Nanobody mutations at a lipocalin-like domain surface

A phenylalanine on a strand of the target, a bacterial lipocalin-like domain-containing protein, is the most distinctive residue of this site. Several methionines and two aliphatic residues extend the nonpolar surface, which is edged by loops carrying a proline, an asparagine and an aspartate. The binder is a nanobody (VHH). All structures and binding effects here are computed, and experiments might show otherwise.

Target sequence: MKWILALMAVSALTASAADISGNWKATAEGPNGAMERTFVFKVEGNKVTGESNSSMMGKSTISDGKVEGDTVTFTLNGKFGDQEVKLNYKGKINGNEIKFSSEMAGGGGGGAPIEWTAKKQ

Starting nanobody sequence: QVQLVESGGALVQPGGSLRLSCAASGFTLGWSVIRWYRQAPGKEREWVAGMLYGTNITSYEDSVKGRFTISRDDARNTVYLQMNSLKPEDTAVYYCNVGGRDEYWGQGTQVTVSS

The predicted pose of the binder on its target:
């Protein structure tokens, strides 16, 4: 009885990663209204790949993406003029919603992280 | 009402310096992408410099690198373009552009570099 419950708890801690594959639309409240970004995720095991688009930076690609339990992390790689831009994303998955926090890799700029709400499309 | 107002354009000699300002009202610069453009007579408008919101990431057109510096003052809601070592080919109307969900343009300020 207790061993079955403990085994189920261990299985929950080691359960397969959430499958967030598909199209997602994320919004964040900005100073000039809501900012929007799209994601296309592909999940294989715990690895996450894909890309993102926004009007401010255009197309960005995902690297170092992984999902563990209800947590997803990845780096977005984009450009601004001739400068490479890397953004670190960390998200908590709840069904068809992901709450993301994003910030500059390497901590540049001193700004607060941007908070996003992503909805599966 | 959202407005962008450029100022600081003047007539200067080659080798001189100018500081352009772009004052925003009716919105906060904050998380905006900020760009400077210029348009010389008979030419298309060209990008000069940009700053990615909330960061120290800046980018410049090759012909102005090392001479021009974009900066911001959030308390004044204002963007600057410091222009050093000015050349006759820098003569143009300079425009401030702020992008995000919507895109806004200023009216321009004239810079003339002539002896």
């Amino acid at each position: 009885m207790k061993w079955i419950l403990a085994l189920m708890a261990v299985s929950a801690l080691t359960a397969s990663a959430a499958d967030i594959s598909g199209n997602w639309k994320a919004t964040a409240e900005g100073p000039n209204g809501a900012m929007e970004r799209t994601f296309v995720f592909k999940v294989e095991g715990n690895k996450v790949t894909g890309e993102s688009n926004s009007s401010m930076m255009g197309k960005s690609t995902i690297s170092d993406g992984k999902v563990e339990g209800d947590t997803v992390t990845f780096t977005l790689n984009g450009k601004f003029g001739d400068q490479e831009v890397k953004l670190n994303y960390k998200g908590k998955i709840n069904g068809n919603e992901i709450k993301f926090s994003s910030e500059m890799a390497g901590g540049g700029g001193g700004g607060a992280p941007i908070e996003w709400t992503a909805k599966k499309q | 009402q959202v407005q962008l107002v450029e100022s600081g354009g003047a007539l200067v000699q080659p080798g001189g310096s100018l500081r352009l300002s772009c004052a925003a009202s009716g919105f906060t610069l904050g998380w905006s992408v900020i760009r400077w453009y210029r348009q010389a007579p008979g030419k298309e408008r060209e990008w000069v410099a940009g700053m990615l919101y909330g960061t120290n990431i800046t980018s410049y057109e090759d012909s102005v690198k090392g001479r021009f510096t974009i900066s911001r003052d959030d308390a004044r809601n204002t963007v600057y373009l410091q222009m050093n070592s000015l050349k006759p080919e820098d003569t143009a109307v300079y425009y401030c552009n702020v992008g995000g969900r919507d895109e806004y343009w200023g009216q321009g300020t004239q810079v003339t570099v002539s002896s």

Numbering is sequential along each chain and follows no antibody scheme. At the start, binder CDR1 places F27 on target N32, T28 on P31, W31 on M35 and I114, and V33 on M56 and F80. In CDR2, L52 lies against target M57 and F80, and I57 against F80, Q83, V85 and M104. Binder S59 rests on target F80 and hydrogen-bonds to D82, which also forms a salt bridge with binder framework K65. Every mutation is made in the nanobody, on the best sequence so far, called the working design.

Design 1. Our model suggests that S32G+L52V+Y53W hinders recognition of the target. Beforehand, binder L52 covers target M57 and F80, S32 grazes N32 and M56, and Y53 has no steady partner. The mutant cannot be placed reliably, so its contacts are unknown. Shortening L52 may weaken nonpolar packing, but the three mutations cannot be separated, and none is kept.

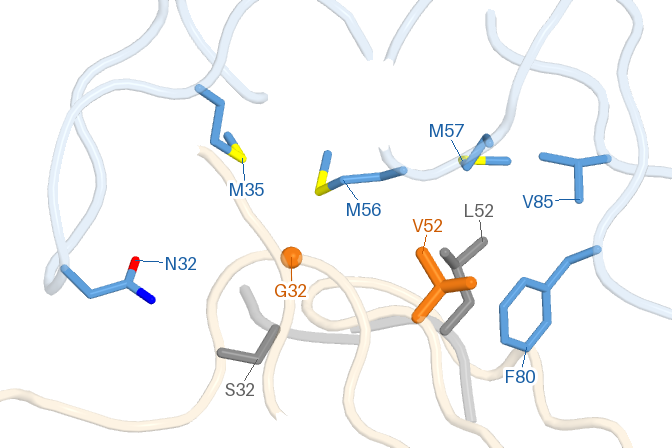
L52V and S32G near target N32, M57 and F80, with old side chains in gray, new ones in orange and target residues in blue. Throughout, dashed lines are the polar contacts of just the one model drawn; the text goes by what most predictions agree on, which may be fewer bonds.

Design 2. Relative to the working design, V33Y+T55I is predicted to bind worse. Binder V33 in CDR1 sits against target M56 and F80, while T55 in CDR2 only brushes G109. Again no dependable complex emerges. A tyrosine may be too large for the space valine fills, although T55I could also be responsible. The starting sequence stays.

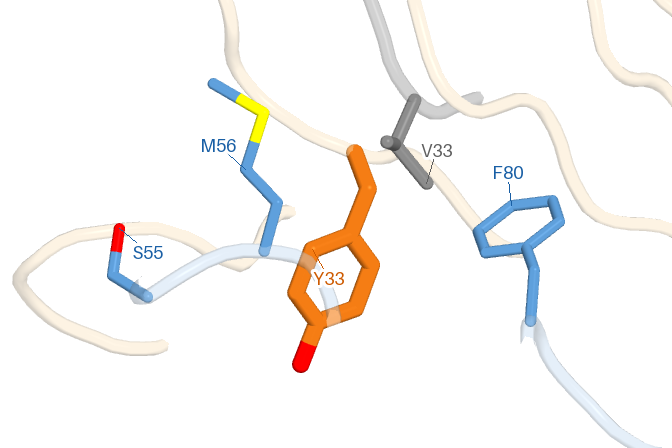
V33Y beside target S55, M56 and F80.

Design 3. For mutant G54L+T55S+G99A, predicted binding is greatly enhanced. Binder positions 54 and 55 in CDR2 previously just reach target G109; now L54 lies on I114 and S55 on M104. A99 in CDR3 grazes target M56, as glycine did. Binder F27 loses target N32, and I57 loses F80. The added nonpolar contact plausibly outweighs these losses, though no single mutation can be credited. All three enter the working design.

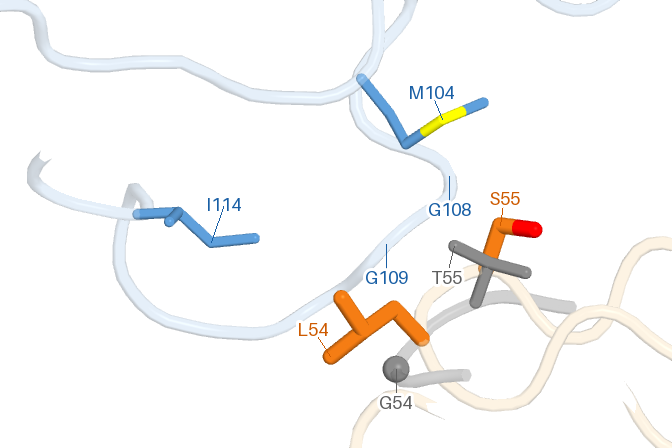
T55S and G54L with target M104, G109 and I114.

Design 4. The model suggests that S55D weakens recognition. Serine and aspartate both rest on target M104, so no lost contact explains the result. A likely reason is the cost of stripping water from a carboxylate beside a nonpolar methionine. Binder S55 is retained.

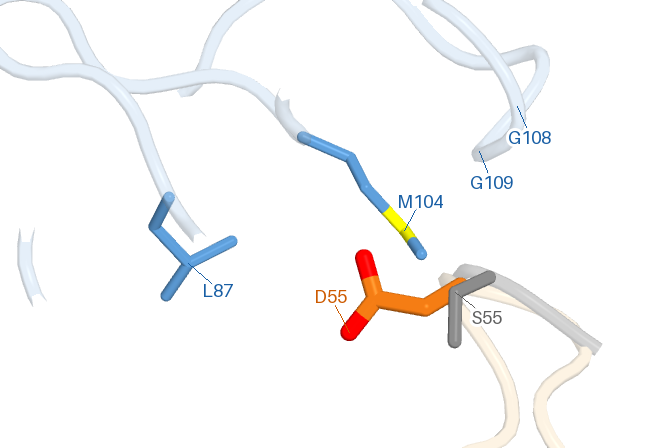
S55D near target L87, M104 and G109.

Design 5. Compared with the working design, M51F+I57Y is expected to bind worse. CDR2 position 51 remains at the fringe of target F80, while position 57 exchanges Q83 for M104. Binder W47 gains contact with target G81, and the backbones of binder T58 and G100 hydrogen-bond to target Q83 and S55, respectively. These gains do not explain the decline, which may reflect the difficulty of fitting two aromatic rings. Neither is kept.

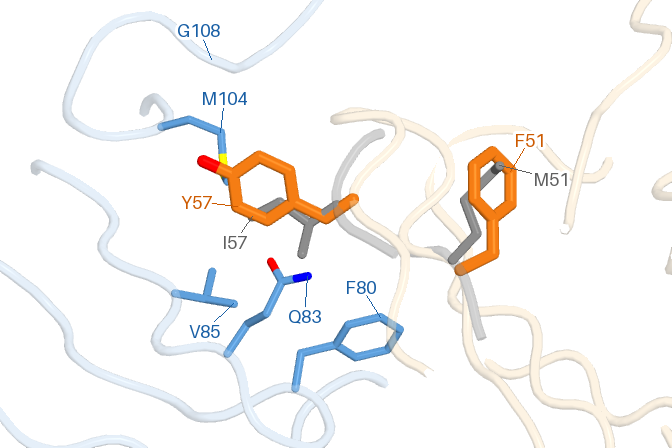
I57Y and M51F with target F80, Q83, V85 and M104.

Design 6. With I57S, modelled binding is diminished. Isoleucine lies against target Q83; serine keeps that contact, adds a hydrogen bond to it and also meets F80. The binder T58 backbone bonds to Q83 as well. However, binder S59 loses its hydrogen bonds to the side chain and backbone of target D82, and T28 leaves P31. The new polar contacts appear to be a poor exchange for these, and I57 stays.

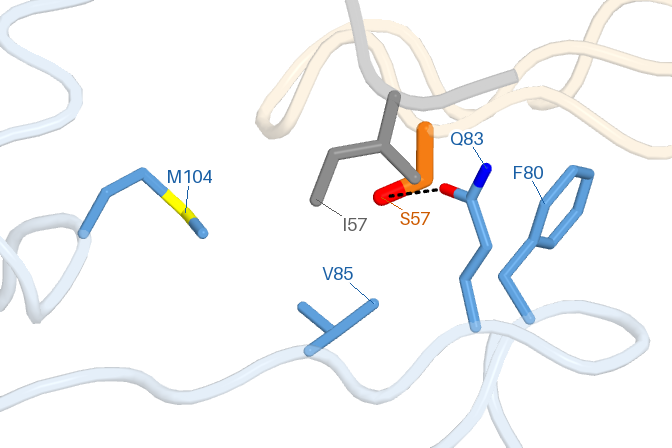
I57S with target F80, Q83 and V85.

Design 7. Our model suggests that W31F strongly hinders recognition. The CDR1 tryptophan spans target A28, E29, G30, P31, M35 and I114. Phenylalanine holds most of this patch but loses A28 and P31. Aromatic character alone seems insufficient, with the broader indole covering the strand and loop more fully. W31 is retained.

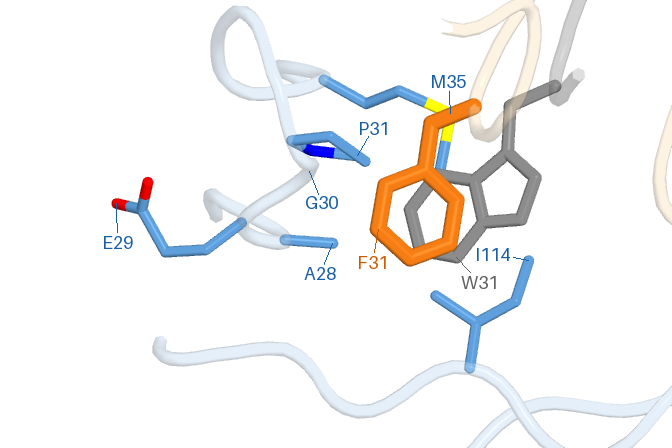
W31F against target A28, P31, M35 and I114.

Design 8. Relative to the working design, A99N is predicted to bind better. Alanine is in marginal contact with target M56, and asparagine lightly touches both S55 and M56. The clearer change is farther along CDR3, where binder R101 comes to lie on target N32. The asparagine may help position the loop, an indirect effect that these contacts cannot establish. N99 is carried forward.

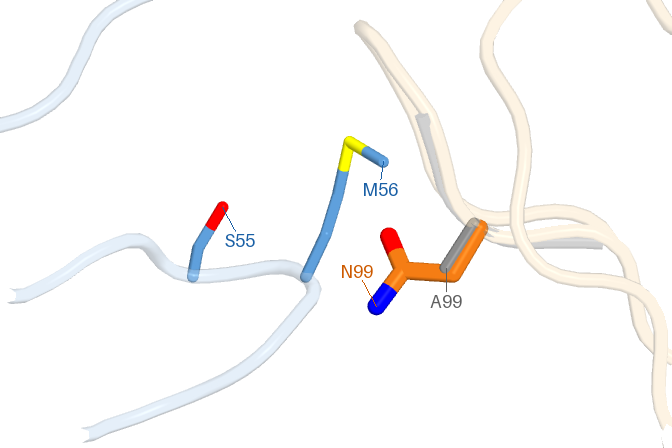
A99N beside target S55 and M56.

Design 9. For mutant M51I+L52G, predicted binding is sharply diminished. In the working design, binder L52 covers target M57, F80 and V85, whereas M51 scarcely reaches F80. The mutant has no reliable bound arrangement. Removing the leucine side chain from this nonpolar cluster is the likelier cause, though M51I is not tested alone. Both are dropped.

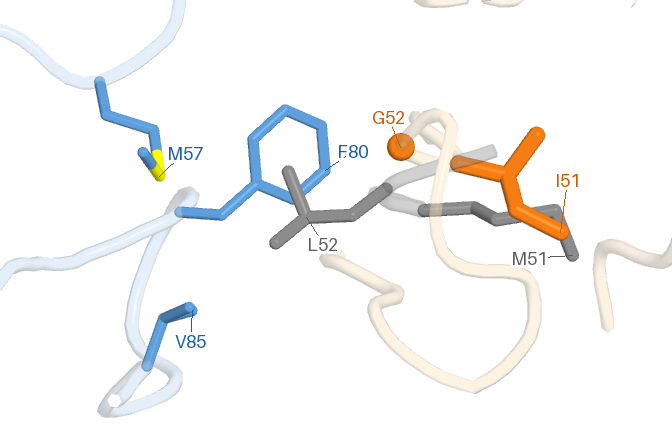
L52G and M51I near target M57, F80 and V85.

Design 10. The model suggests that S55V+N99A hinders recognition. Binder V55 meets target M104 just as serine does. A99 loses the light contact with target S55, and binder R101 leaves N32. Since this reverses the gain of design 8, the return to alanine probably explains at least part of the decline, leaving the effect of valine uncertain. The working design is unchanged.

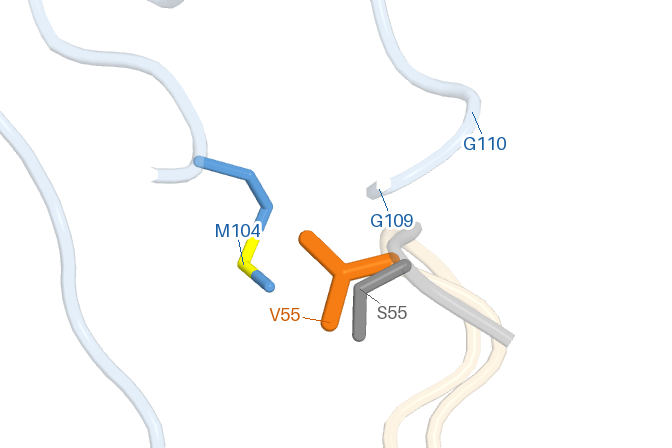
S55V with target M104, G109 and G110.

Design 11. Against the working design, L52F is expected to bind worse. Phenylalanine contacts the same target residues as leucine: M57, F80 and V85. Elsewhere, binder Y53 gains target M56 while T28 loses P31. The larger, flat ring finds no new partner and may shift the nanobody, which suggests that shape matters here as well as hydrophobicity. The mutation is not kept.

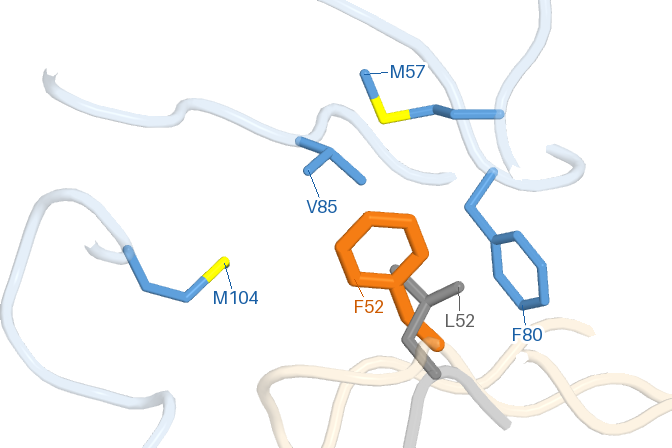
L52F against target M57, F80 and V85.

Design 12. With L54M, modelled binding is essentially preserved. Both side chains lie on target I114. They are nonpolar and similar in volume, so this contact seems to tolerate either a branched or a straight chain. With no clear gain, L54 stays.

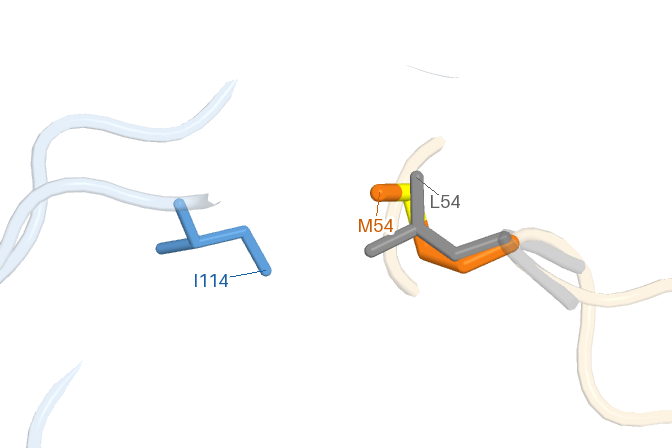
L54M beside target I114.

Design 13. Our model suggests that G30R has little effect on recognition. The CDR1 glycine skims target P31 and N32, while arginine skims G110 and G111. Binder F27 gains contact with target N32, S32 hydrogen-bonds to it, and Y53 meets M56. In exchange, binder W31 loses target E29 and I114, and binder S55 loses M104. These changes may roughly cancel, and the arginine finds no charged partner. G30 is retained.

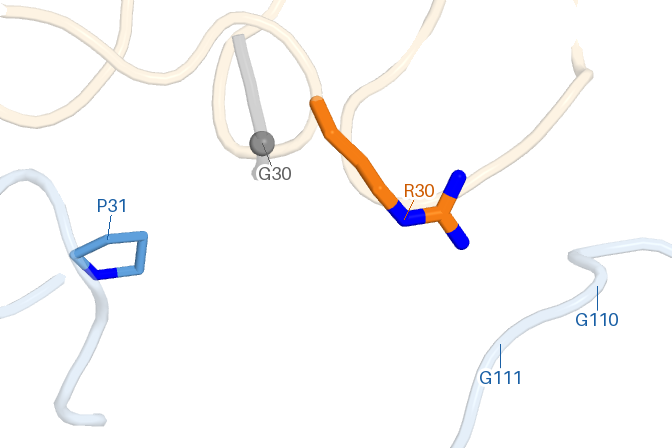
G30R near target P31, G110 and G111.

Design 14. Relative to the working design, G100L is predicted to bind much worse. The CDR3 glycine is only just within reach of target M35 and M56. Leucine presses on target N32, G33 and M35, and its backbone hydrogen-bonds to target S55. Binder R101 moves from N32 and G33 to a salt bridge with target E36; binder S32 bonds to N32, and T28 leaves P31. Despite the new contacts, a bulky side chain here appears to displace CDR3 from a better arrangement. G100 stays.

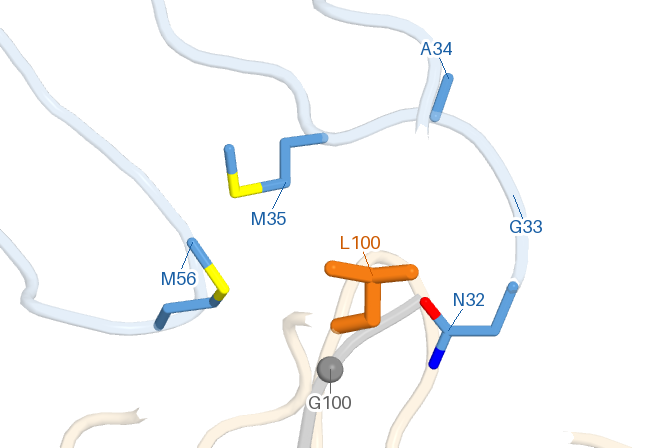
G100L with target N32, G33 and M35.

Design 15. For mutant R101N, predicted binding is diminished. The CDR3 arginine lies along target N32 and G33 and hydrogen-bonds to the N32 backbone. Asparagine touches N32 and M35 and bonds to the A34 backbone instead. The long arginine side chain probably follows this loop better, so one hydrogen bond does not simply substitute for another. R101 is retained.

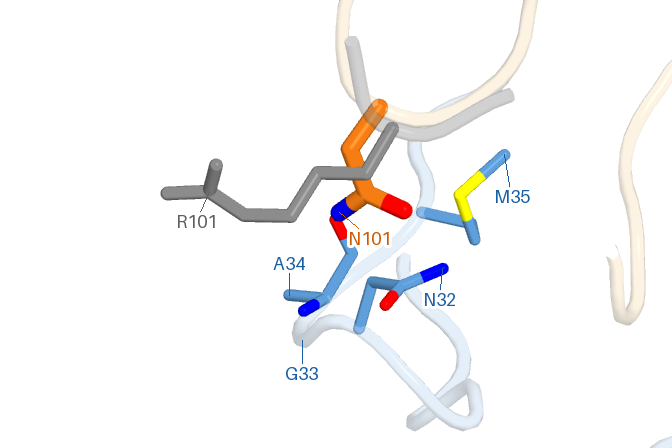
R101N with target N32, G33, A34 and M35.

Design 16. The model suggests that S32W+L54T strongly hinders recognition. Binder position 32 trades a glancing contact with target M56 for one with N32, and T54 still meets I114. Binder R101 loses target N32 and G33, and the T28 backbone loses its bond to N32. Binder D62 also approaches target D82, bringing two negative charges together. New contacts from binder W47 to target G81 and from the G100 backbone to target S55 do not compensate. Tryptophan crowding or the smaller, more polar threonine could be responsible, and neither is kept.

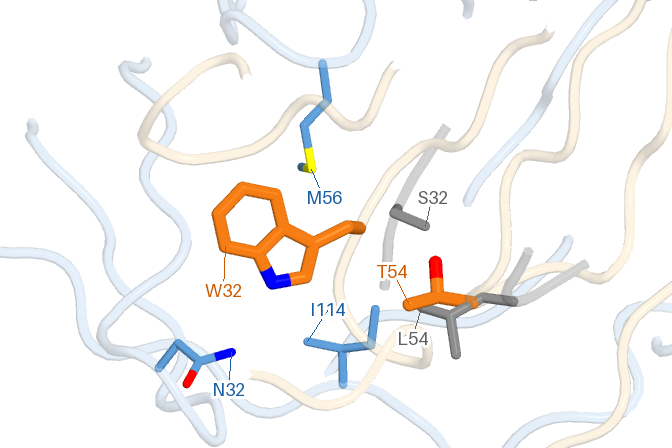
L54T and S32W with target N32, M56 and I114.

Design 17. Compared with the working design, W31F+L54G+R101G is expected to bind worse. Binder F31 retains only target P31 and I114, G54 gives up I114 and grazes G109, and G101 keeps just a backbone hydrogen bond to N32. Binder T28 loses target P31 and N32, and binder S55 loses M104. Target N32 gains contact with binder F27 and bonds to the G100 and D102 backbones. These may soften the loss, which is smaller than that of W31F alone on an earlier working design. All three are dropped.

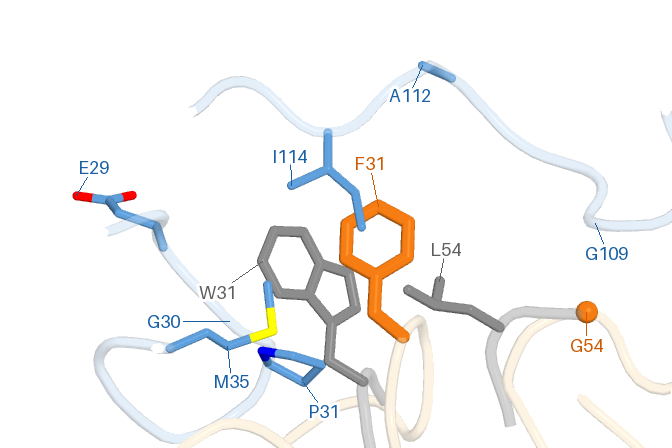
W31F and L54G with target P31, M35, G109 and I114.

Design 18. With W31N, modelled binding is greatly diminished. Asparagine keeps target G30, P31 and M35, adds N32 and hydrogen-bonds to the N32 and G33 backbones, but loses A28, E29 and I114. Binder S32 bonds to target N32 and W47 meets G81, while T28, L52 and R101 lose target P31, V85 and N32, respectively. Added hydrogen bonds apparently cannot replace the broad indole surface, consistent with design 7. W31 stays.

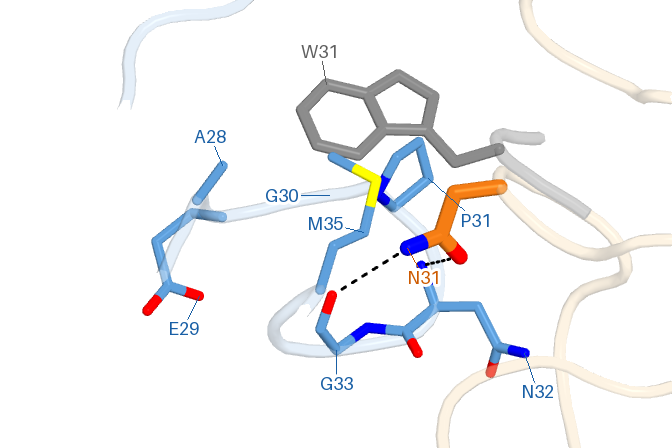
W31N with target A28, P31, N32, G33 and M35.

Design 19. Our model suggests that L52I+T58I enhances recognition. Binder I52 covers target M57, F80 and V85 as leucine does, and CDR2 position 58 remains in marginal contact with Q83. The contacts therefore do not explain the gain. Isoleucine may fit the cluster more closely or steady the binder strand, but the two mutations are not separated. Both are carried forward.

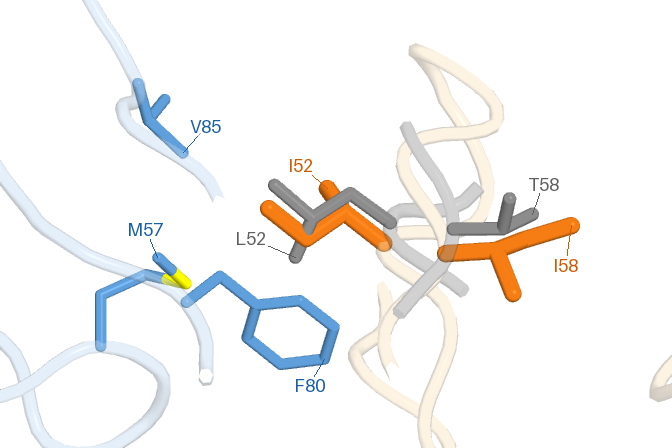
L52I and T58I with target M57, F80 and V85.

Design 19 is the best overall and is predicted to bind far better than the start, with a confidently modelled interface. It differs from the start by L52I+G54L+T55S+T58I+G99N. In this complex, binder N99 rests on target M56 and hydrogen-bonds to the backbone of target S55, while binder R35 bonds to the M56 backbone.

Final nanobody sequence: QVQLVESGGALVQPGGSLRLSCAASGFTLGWSVIRWYRQAPGKEREWVAGMIYLSNIISYEDSVKGRFTISRDDARNTVYLQMNSLKPEDTAVYYCNVNGRDEYWGQGTQVTVSS

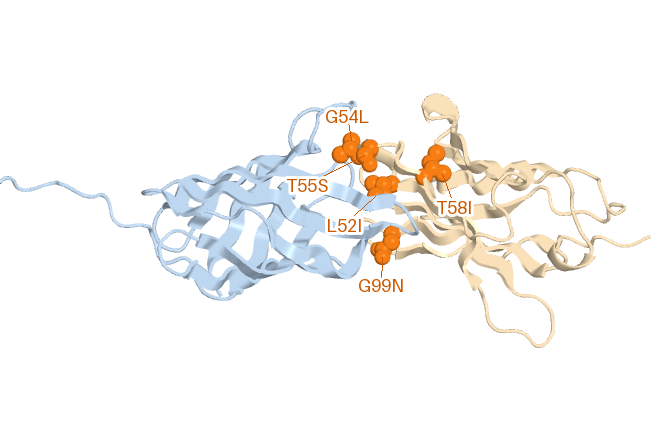
The final complex, with the target in pale blue, the binder in pale orange and side chains that differ from the start as orange spheres.

For this target, the predictions favor fitted nonpolar coverage bordered by polar contacts. Binder position 31 is best served by tryptophan, spread over target P31, M35 and I114. Around target F80, the favored arrangement has valine at binder 33, isoleucine or leucine at 52 and isoleucine at 57. Leucine or methionine at 54 covers target I114, and a small neutral serine at 55 meets M104. At the border, binder S59 and K65 hold target D82, while the CDR3 combination of N99, G100 and R101 engages target S55, M56 and the N32 loop.

The predictions disfavor smaller residues at binder 31, phenylalanine at 52, aspartate at 55, serine at 57, a bulky leucine at 100 and asparagine at 101. Glycine at 52 and aromatic residues at 32, 33, 51 and 57 also fare poorly, although they appear only in combinations. New hydrogen bonds or salt bridges do not reliably improve predicted binding when they displace existing contacts.